Student: What are we starting with, and how does the binder sit on its target?

The target, a DUF3883 domain-containing protein: MIESKAIEFVAKYYQNLGYSVIDRQKDNVGYDLLVENSIEKLHIEVKGTSGPDRRFFLSRNERRKSEEIPEWRLALVSSALSKPRMKIYTASEMERAFSFDAKCWECTENNQDTSL

The starting design, a minibinder of 92 residues: SRKELLKELLLRFMDAVDEIMEGLEGEDEDVLEAAAQVYRQVAEEFMKLPGLSPAKSEKLKAIMPRFKNTGADLSEETRKKFEKEFDEVLDQ

Predicted complex (target, then binder):
């Protein structure tokens, strides 16, 4: 619900600014919306929060995409279910604006090991 | 003057973006449509500015989308920064 509301907000924002907007959530491409006008084509990752705090989880794949694609943007929608406020970041702006705190590990058994 | 016209267009652009946000927040389709129309008019007026070289026109068009990307964070410092960018292009 929060995420879908946030995506709807961001999509309407760009539509009203004259961008074409394509929902890519189901296409497994590492971002949520493709937005394009005559000048630029952006890959928008949308994050939503219920409260006013700008805090979110970013997957390893999403962060990697932010590093690889200059047209990548984070659209963060705070208070998404009440009085939404949006801020959009480039990857470099995101890296400067947020503290990144690791929350999980991917654990893989060693290659030469006992499973053989 | 051209500089004064562009500053007025920038202010109208800022107002239209703010109204788009208000229309979205309030789910007010009439406000949203009116604001989007003003925004499109400002964009068209940029395209018709007399005496602009093609290079300046392209730079001004590039600034407008970047300004939209900071619309939710409308601090006075951010607005003045974009006004400086516009002035810098115009003074070339």
């Amino acid at each position: 619900m929060i995420e879908s509301k946030a995506i709807e907000f961001v999509a309407k924002y760009y539509q009203n600014l004259g961008y074409s907007v394509i929902d890519r959530q189901k296409d497994n491409v590492g971002y949520d919306l493709l937005v394009e006008n005559s000048i630029e084509k952006l890959h928008i990752e949308v994050k939503g929060t219920s409260g006013p705090d700008r805090r979110f989880f970013l997957s390893r794949n999403e962060r990697r995409k932010s590093e690889e694609i200059p047209e990548w943007r984070l659209a963060l929608v705070s208070s998404a279910l009440s009085k939404p406020r949006m801020k959009i970041y480039t990857a470099s702006e995101m890296e400067r604006a947020f503290s990144f705190d690791a929350k999980c590990w991917e654990c893989t058994e060693n290659n030469q090991d006992t499973s053989l | 003057s051209r500089k004064e016209l562009l500053k007025e267009l920038l202010l109208r652009f800022m107002d239209a973006v703010d109204e788009i946000m208000e229309g979205l927040e309030g789910e007010d389709e009439d406000v949203l449509e009116a604001a989007a129309q003003v925004y499109r008019q400002v964009a068209e007026e940029f395209m018709k500015l007399p005496g602009l070289s093609p290079a300046k026109s392209e730079k001004l068009k590039a600034i407008m989308p970047r300004f939209k990307n900071t619309g939710a964070d409308l601090s006075e410092e951010t607005r003045k920064k974009f006004e400086k960018e516009f002035d810098e292009v115009l003074d070339q």

Tutor: The binder is helical, and at the outset it has no reliably predicted position on the target. All structures and binding effects here are computed, and would take experiments to confirm.

Student: What happens with glutamine in place of the binder's Ala72?

Tutor: Predicted affinity decreases. Neither version of this loop residue gives a dependable complex, so contacts cannot explain the drop. The starting sequence remains the working design.

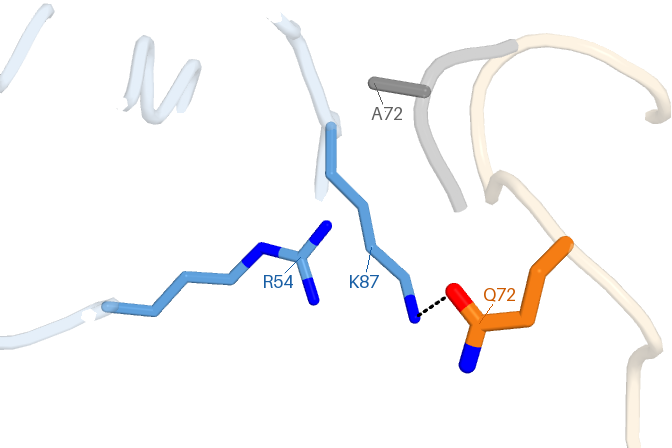
Glutamine (orange) in place of Ala72 (gray), with target Arg54 and Lys87 (blue) and the old binder laid onto the new pose. These views use one predicted model apiece and draw its polar contacts as dashes; only those that persist from model to model count as bonds in the text.

Student: And isoleucine in place of Lys68, in the binder's third helix?

Tutor: Predicted affinity rises sharply. The binder now takes a defined position, with Ile68 against the target's Tyr13, Leu17 and Tyr19 and its backbone hydrogen-bonded to Tyr13. A branched hydrocarbon probably suits this largely nonpolar patch better than a flexible, charged lysine. This candidate becomes the working design.

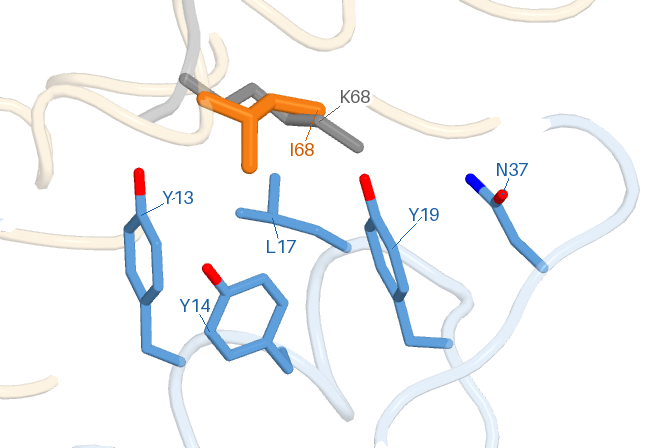
Isoleucine in place of Lys68, with target Tyr13, Tyr14, Leu17 and Tyr19.

Student: What about arginine in place of Glu29, in the binder's second helix?

Tutor: Predicted affinity falls steeply. Glutamate only grazes the target's Lys12, yet with arginine the binder's placement becomes uncertain. Repulsion between two positive side chains is a plausible cause, and Glu29 stays.

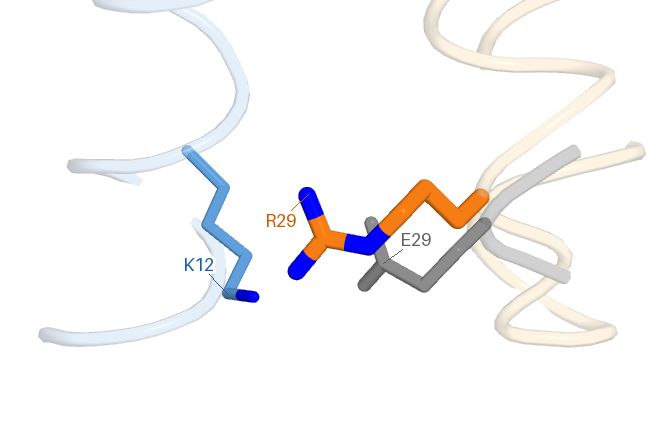
Arginine in place of Glu29, with target Lys12.

Student: How does histidine in place of Tyr39 fare, on that same helix?

Tutor: There is a large decrease in predicted affinity. Tyrosine rests against the target's Leu17, whereas the histidine candidate has no clear binding position. The smaller, more polar ring may cover leucine poorly.

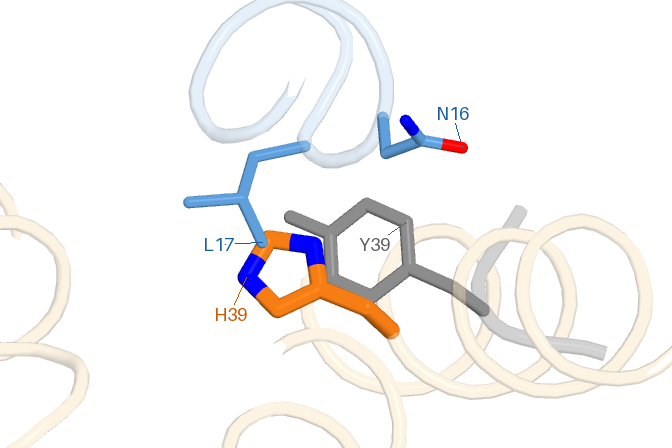
Histidine in place of Tyr39, with target Asn16 and Leu17.

Student: What does phenylalanine in place of Met21 do in the binder's first helix?

Tutor: Predicted affinity falls a long way. Methionine fits against the target's Phe9, Tyr13 and Met86, and the replacement leaves the complex poorly defined. Both are hydrophobic, so the difference may be shape: methionine can bend among these neighbours where a rigid ring cannot.

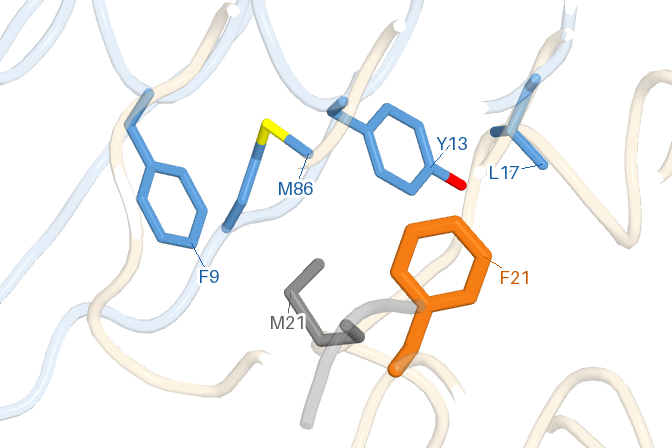
Phenylalanine in place of Met21, overlaid on the earlier pose, with target Phe9, Tyr13, Leu17 and Met86.

Student: Suppose the binder has methionine in place of Ile68?

Tutor: Predicted affinity decreases greatly. Isoleucine's fit against the target's Tyr13, Leu17 and Tyr19 gives way to an unreliable placement. Since lysine and methionine are both long and flexible, the patch seems to favor a compact, branched shape as well as nonpolar character.

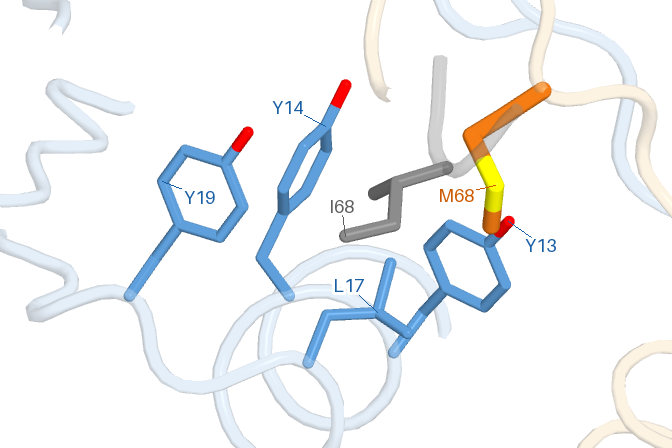
Methionine in place of Ile68, with target Tyr13, Tyr14, Leu17 and Tyr19.

Student: And valine in place of Gly71, in the binder's loop?

Tutor: It brings a large fall in predicted affinity. Glycine just brushes the target's Tyr13, Met86 and Ile88, and with valine no trustworthy arrangement emerges. There may be little room for a side chain, or the loop may need backbone angles that valine resists.

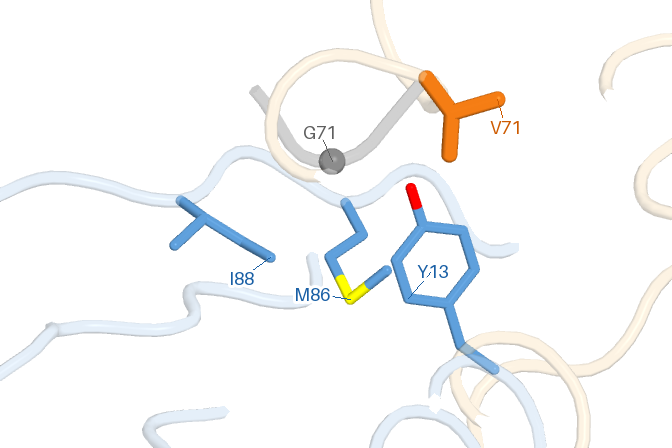
Valine in place of Gly71, overlaid on the earlier pose, with target Tyr13, Met86 and Ile88.

Student: What comes of valine in place of Leu24, in the binder's first helix?

Tutor: Predicted affinity is essentially unchanged. Both side chains lie against the target's Phe9, Lys12 and Tyr13, so a smaller branched hydrocarbon appears sufficient. The binder's Glu29 also gains a salt bridge to that lysine, without evident net benefit. The working design keeps leucine.

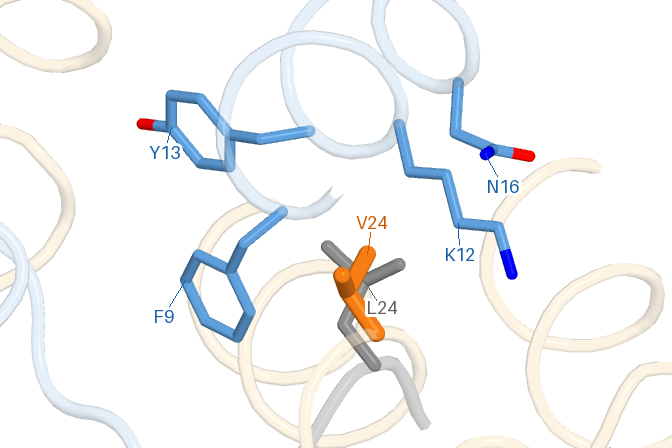
Valine in place of Leu24, with target Phe9, Lys12, Tyr13 and Asn16.

Student: What about threonine in place of its neighbour, Glu25?

Tutor: Predicted affinity increases. Glutamate forms a salt bridge with the target's Arg85. Threonine instead leans on the target's Lys83 and hydrogen-bonds to the backbone of its Pro84. Exposed salt bridges often contribute little because water competes for the charges, so this short, close-fitting side chain may be worth more. Thr25 joins Ile68 in the working design.

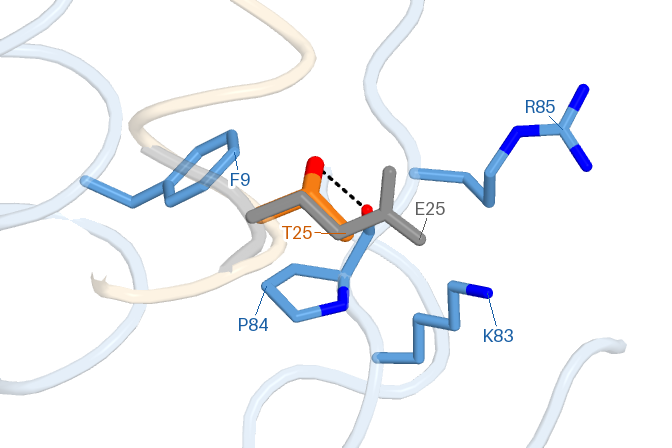
Threonine in place of Glu25, with target Phe9, Lys83, Pro84 and Arg85.

Student: How does glutamate in place of Asp73 fare in the binder's loop?

Tutor: Predicted affinity falls. Aspartate hardly reaches the target's Met86, while the longer glutamate forms a salt bridge with target Arg54. Another appears between binder Glu27 and target Lys5. However, the binder's Ala72 loses its packing and backbone hydrogen bond with target Tyr13, which may outweigh both new charge pairs.

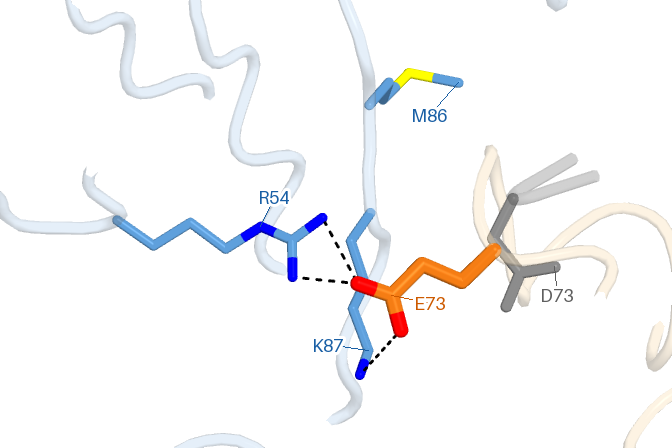
Glutamate in place of Asp73, with target Arg54, Met86 and Lys87.

Student: And lysine in place of the binder's Glu29?

Tutor: Predicted affinity decreases sharply. Glutamate has no lasting target contact in this working design, but lysine leaves the binding position unresolved. That echoes arginine, and again suggests that positive charge is unwelcome near the target's Lys12.

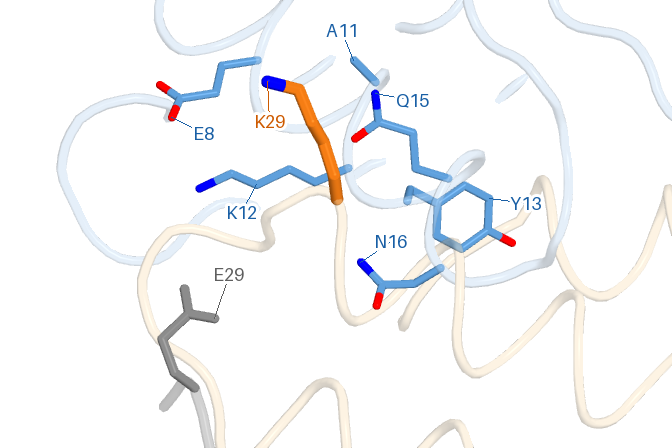
Lysine in place of Glu29, overlaid on the earlier pose, with target residues including Glu8, Lys12 and Asn16.

Student: With Thr25 present, what does histidine in place of the binder's Tyr39 do?

Tutor: Once more, predicted affinity falls heavily. Tyrosine here both touches the target's Leu17 and hydrogen-bonds to its backbone, while histidine yields no dependable complex. It may be too short to do both jobs.

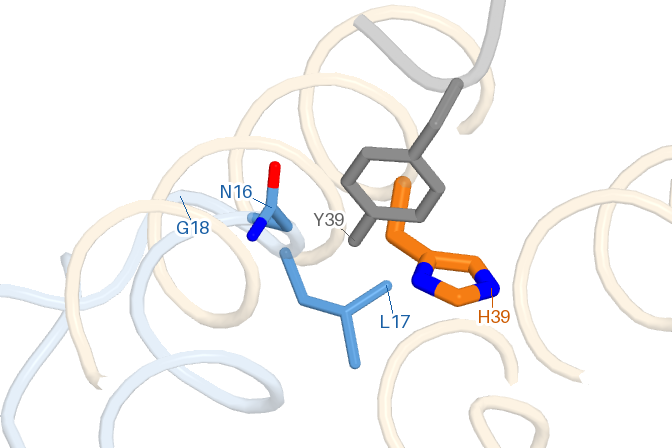
Histidine in place of Tyr39, overlaid on the earlier pose, with target Asn16, Leu17 and Gly18.

Student: What about isoleucine in place of that same Tyr39?

Tutor: Predicted affinity decreases, though less than with histidine. Isoleucine keeps the contact with target Leu17 but lacks the hydrogen bond. Elsewhere, binder Val17 meets target Tyr13, binder Lys61 meets target Ile39, and binder Glu22 pairs with target Arg85. Meanwhile, the binder's Leu32 and Ala72 lose hold of the target's Asn16 and Tyr13, respectively. Nonpolar contact seems to do only part of tyrosine's job, although these wider shifts blur the cause.

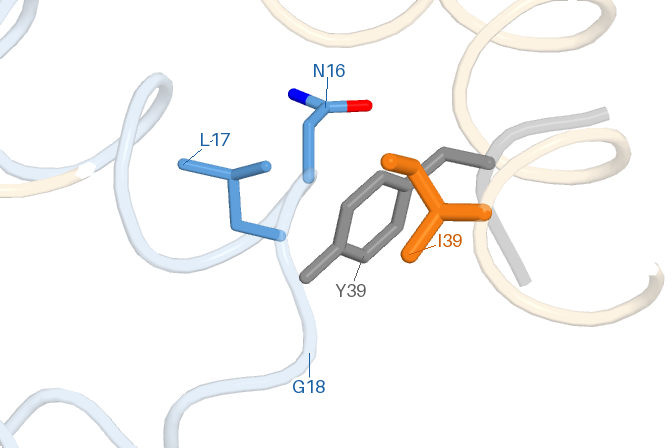
Isoleucine in place of Tyr39, with target Asn16, Leu17 and Gly18.

Student: What follows from glutamine in place of Leu32, in the binder's second helix?

Tutor: A steep fall in predicted affinity. Leucine sits against the target's Asn16, and the glutamine candidate cannot be placed with confidence. Although asparagine is polar, it apparently serves here as a surface to rest on, and offering it another amide does not help.

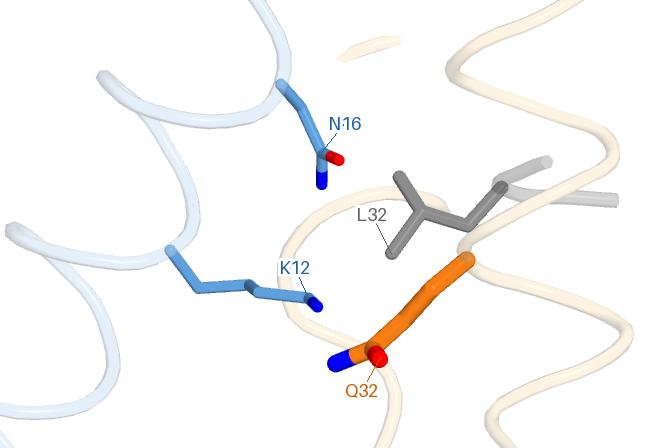
Glutamine in place of Leu32, with target Lys12 and Asn16.

Student: And tyrosine in place of the binder's Met21?

Tutor: Predicted affinity falls. Tyrosine still contacts the target's Phe9, Tyr13 and Met86, and adds a hydrogen bond to the Met86 backbone. The binder's Ala72 trades its packing and hydrogen bond with target Tyr13 for a backbone-to-backbone bond with that same methionine. The hydroxyl may explain why tyrosine costs less than phenylalanine, but neither ring matches the original flexible chain.

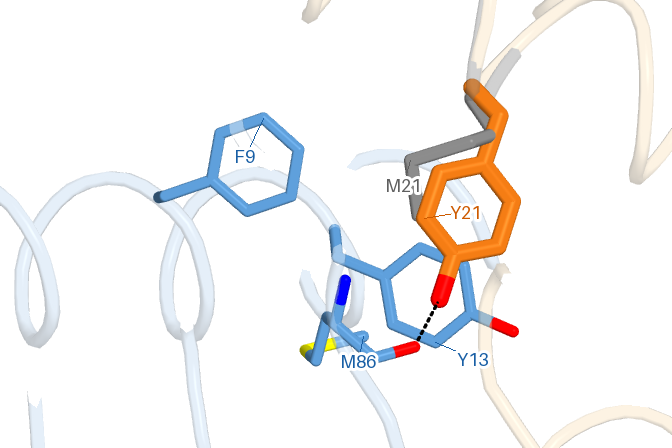
Tyrosine in place of Met21, with target Phe9, Tyr13 and Met86.

Student: How about phenylalanine in place of the binder's Leu32?

Tutor: Predicted affinity decreases by a wide margin. Both residues lie against the target's Asn16, so the contacts do not explain it. Taken with glutamine, the result suggests that leucine's size and shape matter along with its hydrophobicity.

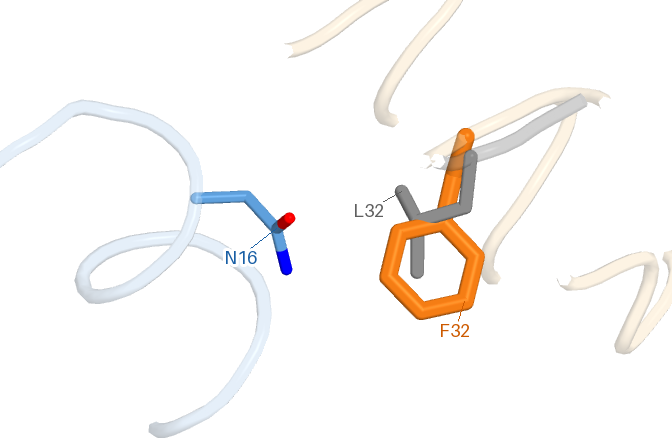
Phenylalanine in place of Leu32, with target Asn16.

Student: What happens with tryptophan in place of the binder's Glu29?

Tutor: Predicted affinity holds about level. Tryptophan only skims the target's Lys12, and the backbone of binder Asp73 gains a hydrogen bond to target Arg85. Tolerance of a large neutral residue suggests that arginine and lysine suffer from their charge, more than from bulk or the loss of glutamate. The working design retains Glu29.

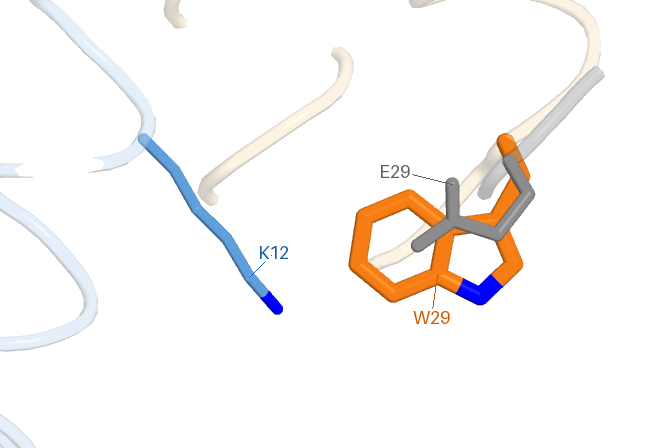
Tryptophan in place of Glu29, with target Lys12.

Student: And histidine in place of the binder's Leu24?

Tutor: Predicted affinity falls sharply. Leucine nestles against the target's Phe9, Lys12 and Tyr13, while histidine leaves the placement in doubt. Given that valine is tolerated, this spot probably prefers a branched hydrocarbon to a polar ring.

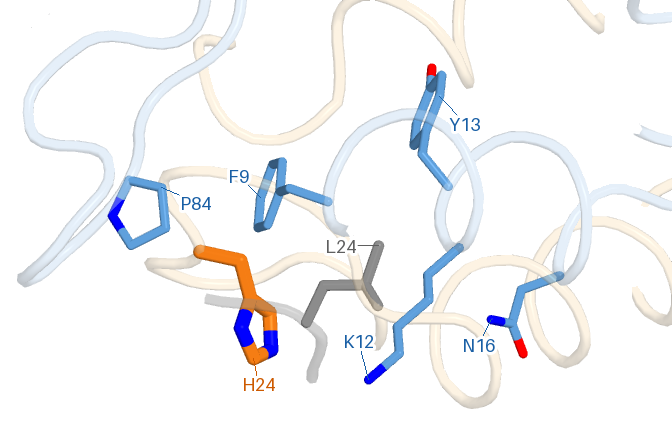
Histidine in place of Leu24, overlaid on the earlier pose, with target residues including Phe9, Lys12 and Tyr13.

Student: Which design comes out best overall?

Tutor: The one with isoleucine in place of Lys68 and threonine in place of Glu25. Its predicted affinity is far above that of the start, and its interface is modelled with confidence.

Its sequence: SRKELLKELLLRFMDAVDEIMEGLTGEDEDVLEAAAQVYRQVAEEFMKLPGLSPAKSEKLKAIMPRFINTGADLSEETRKKFEKEFDEVLDQ

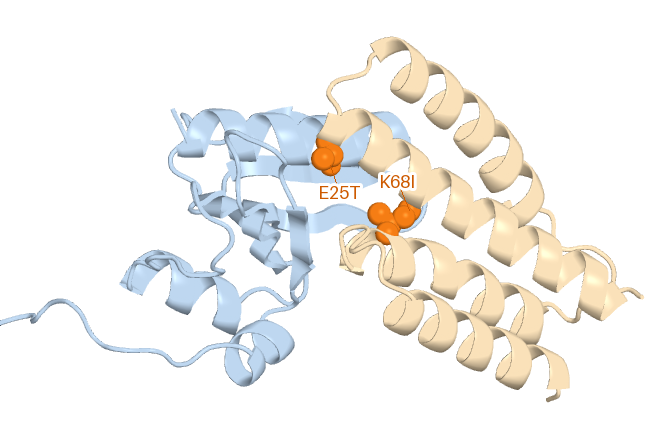
The whole final complex, with the target pale blue, the binder pale orange, and the binder's Thr25 and Ile68 side chains as orange spheres.

Student: So what does this target want from a binder?

Tutor: The predictions favor well-fitted nonpolar cover over the target's Phe9, Tyr13, Leu17 and their neighbours. On the binder, that means branched isoleucine at 68, flexible methionine at 21, leucine or valine at 24, and leucine at 32. Its Val17 and Ile20 add to that surface, though neither is varied here.

Hydrogen bonds surround this patch. The predictions favor the hydroxyl-bearing Thr25 and Tyr39 on the binder, which reach the target's backbone at Pro84 and Leu17. In the modelled complex, binder Asn69 also bonds to target Tyr14 and Glu40, while the backbones of binder Thr70 and Ala72 bond to target Ile88 and Tyr13, respectively. The binder's loop fares best with Gly71, Ala72 and Asp73 left alone.

They disfavor positive charge at binder position 29, rings at 21 and 32, histidine at 24 or 39, and glutamine at 32. They also give no reason to trade close packing and backbone hydrogen bonds for extra salt bridges.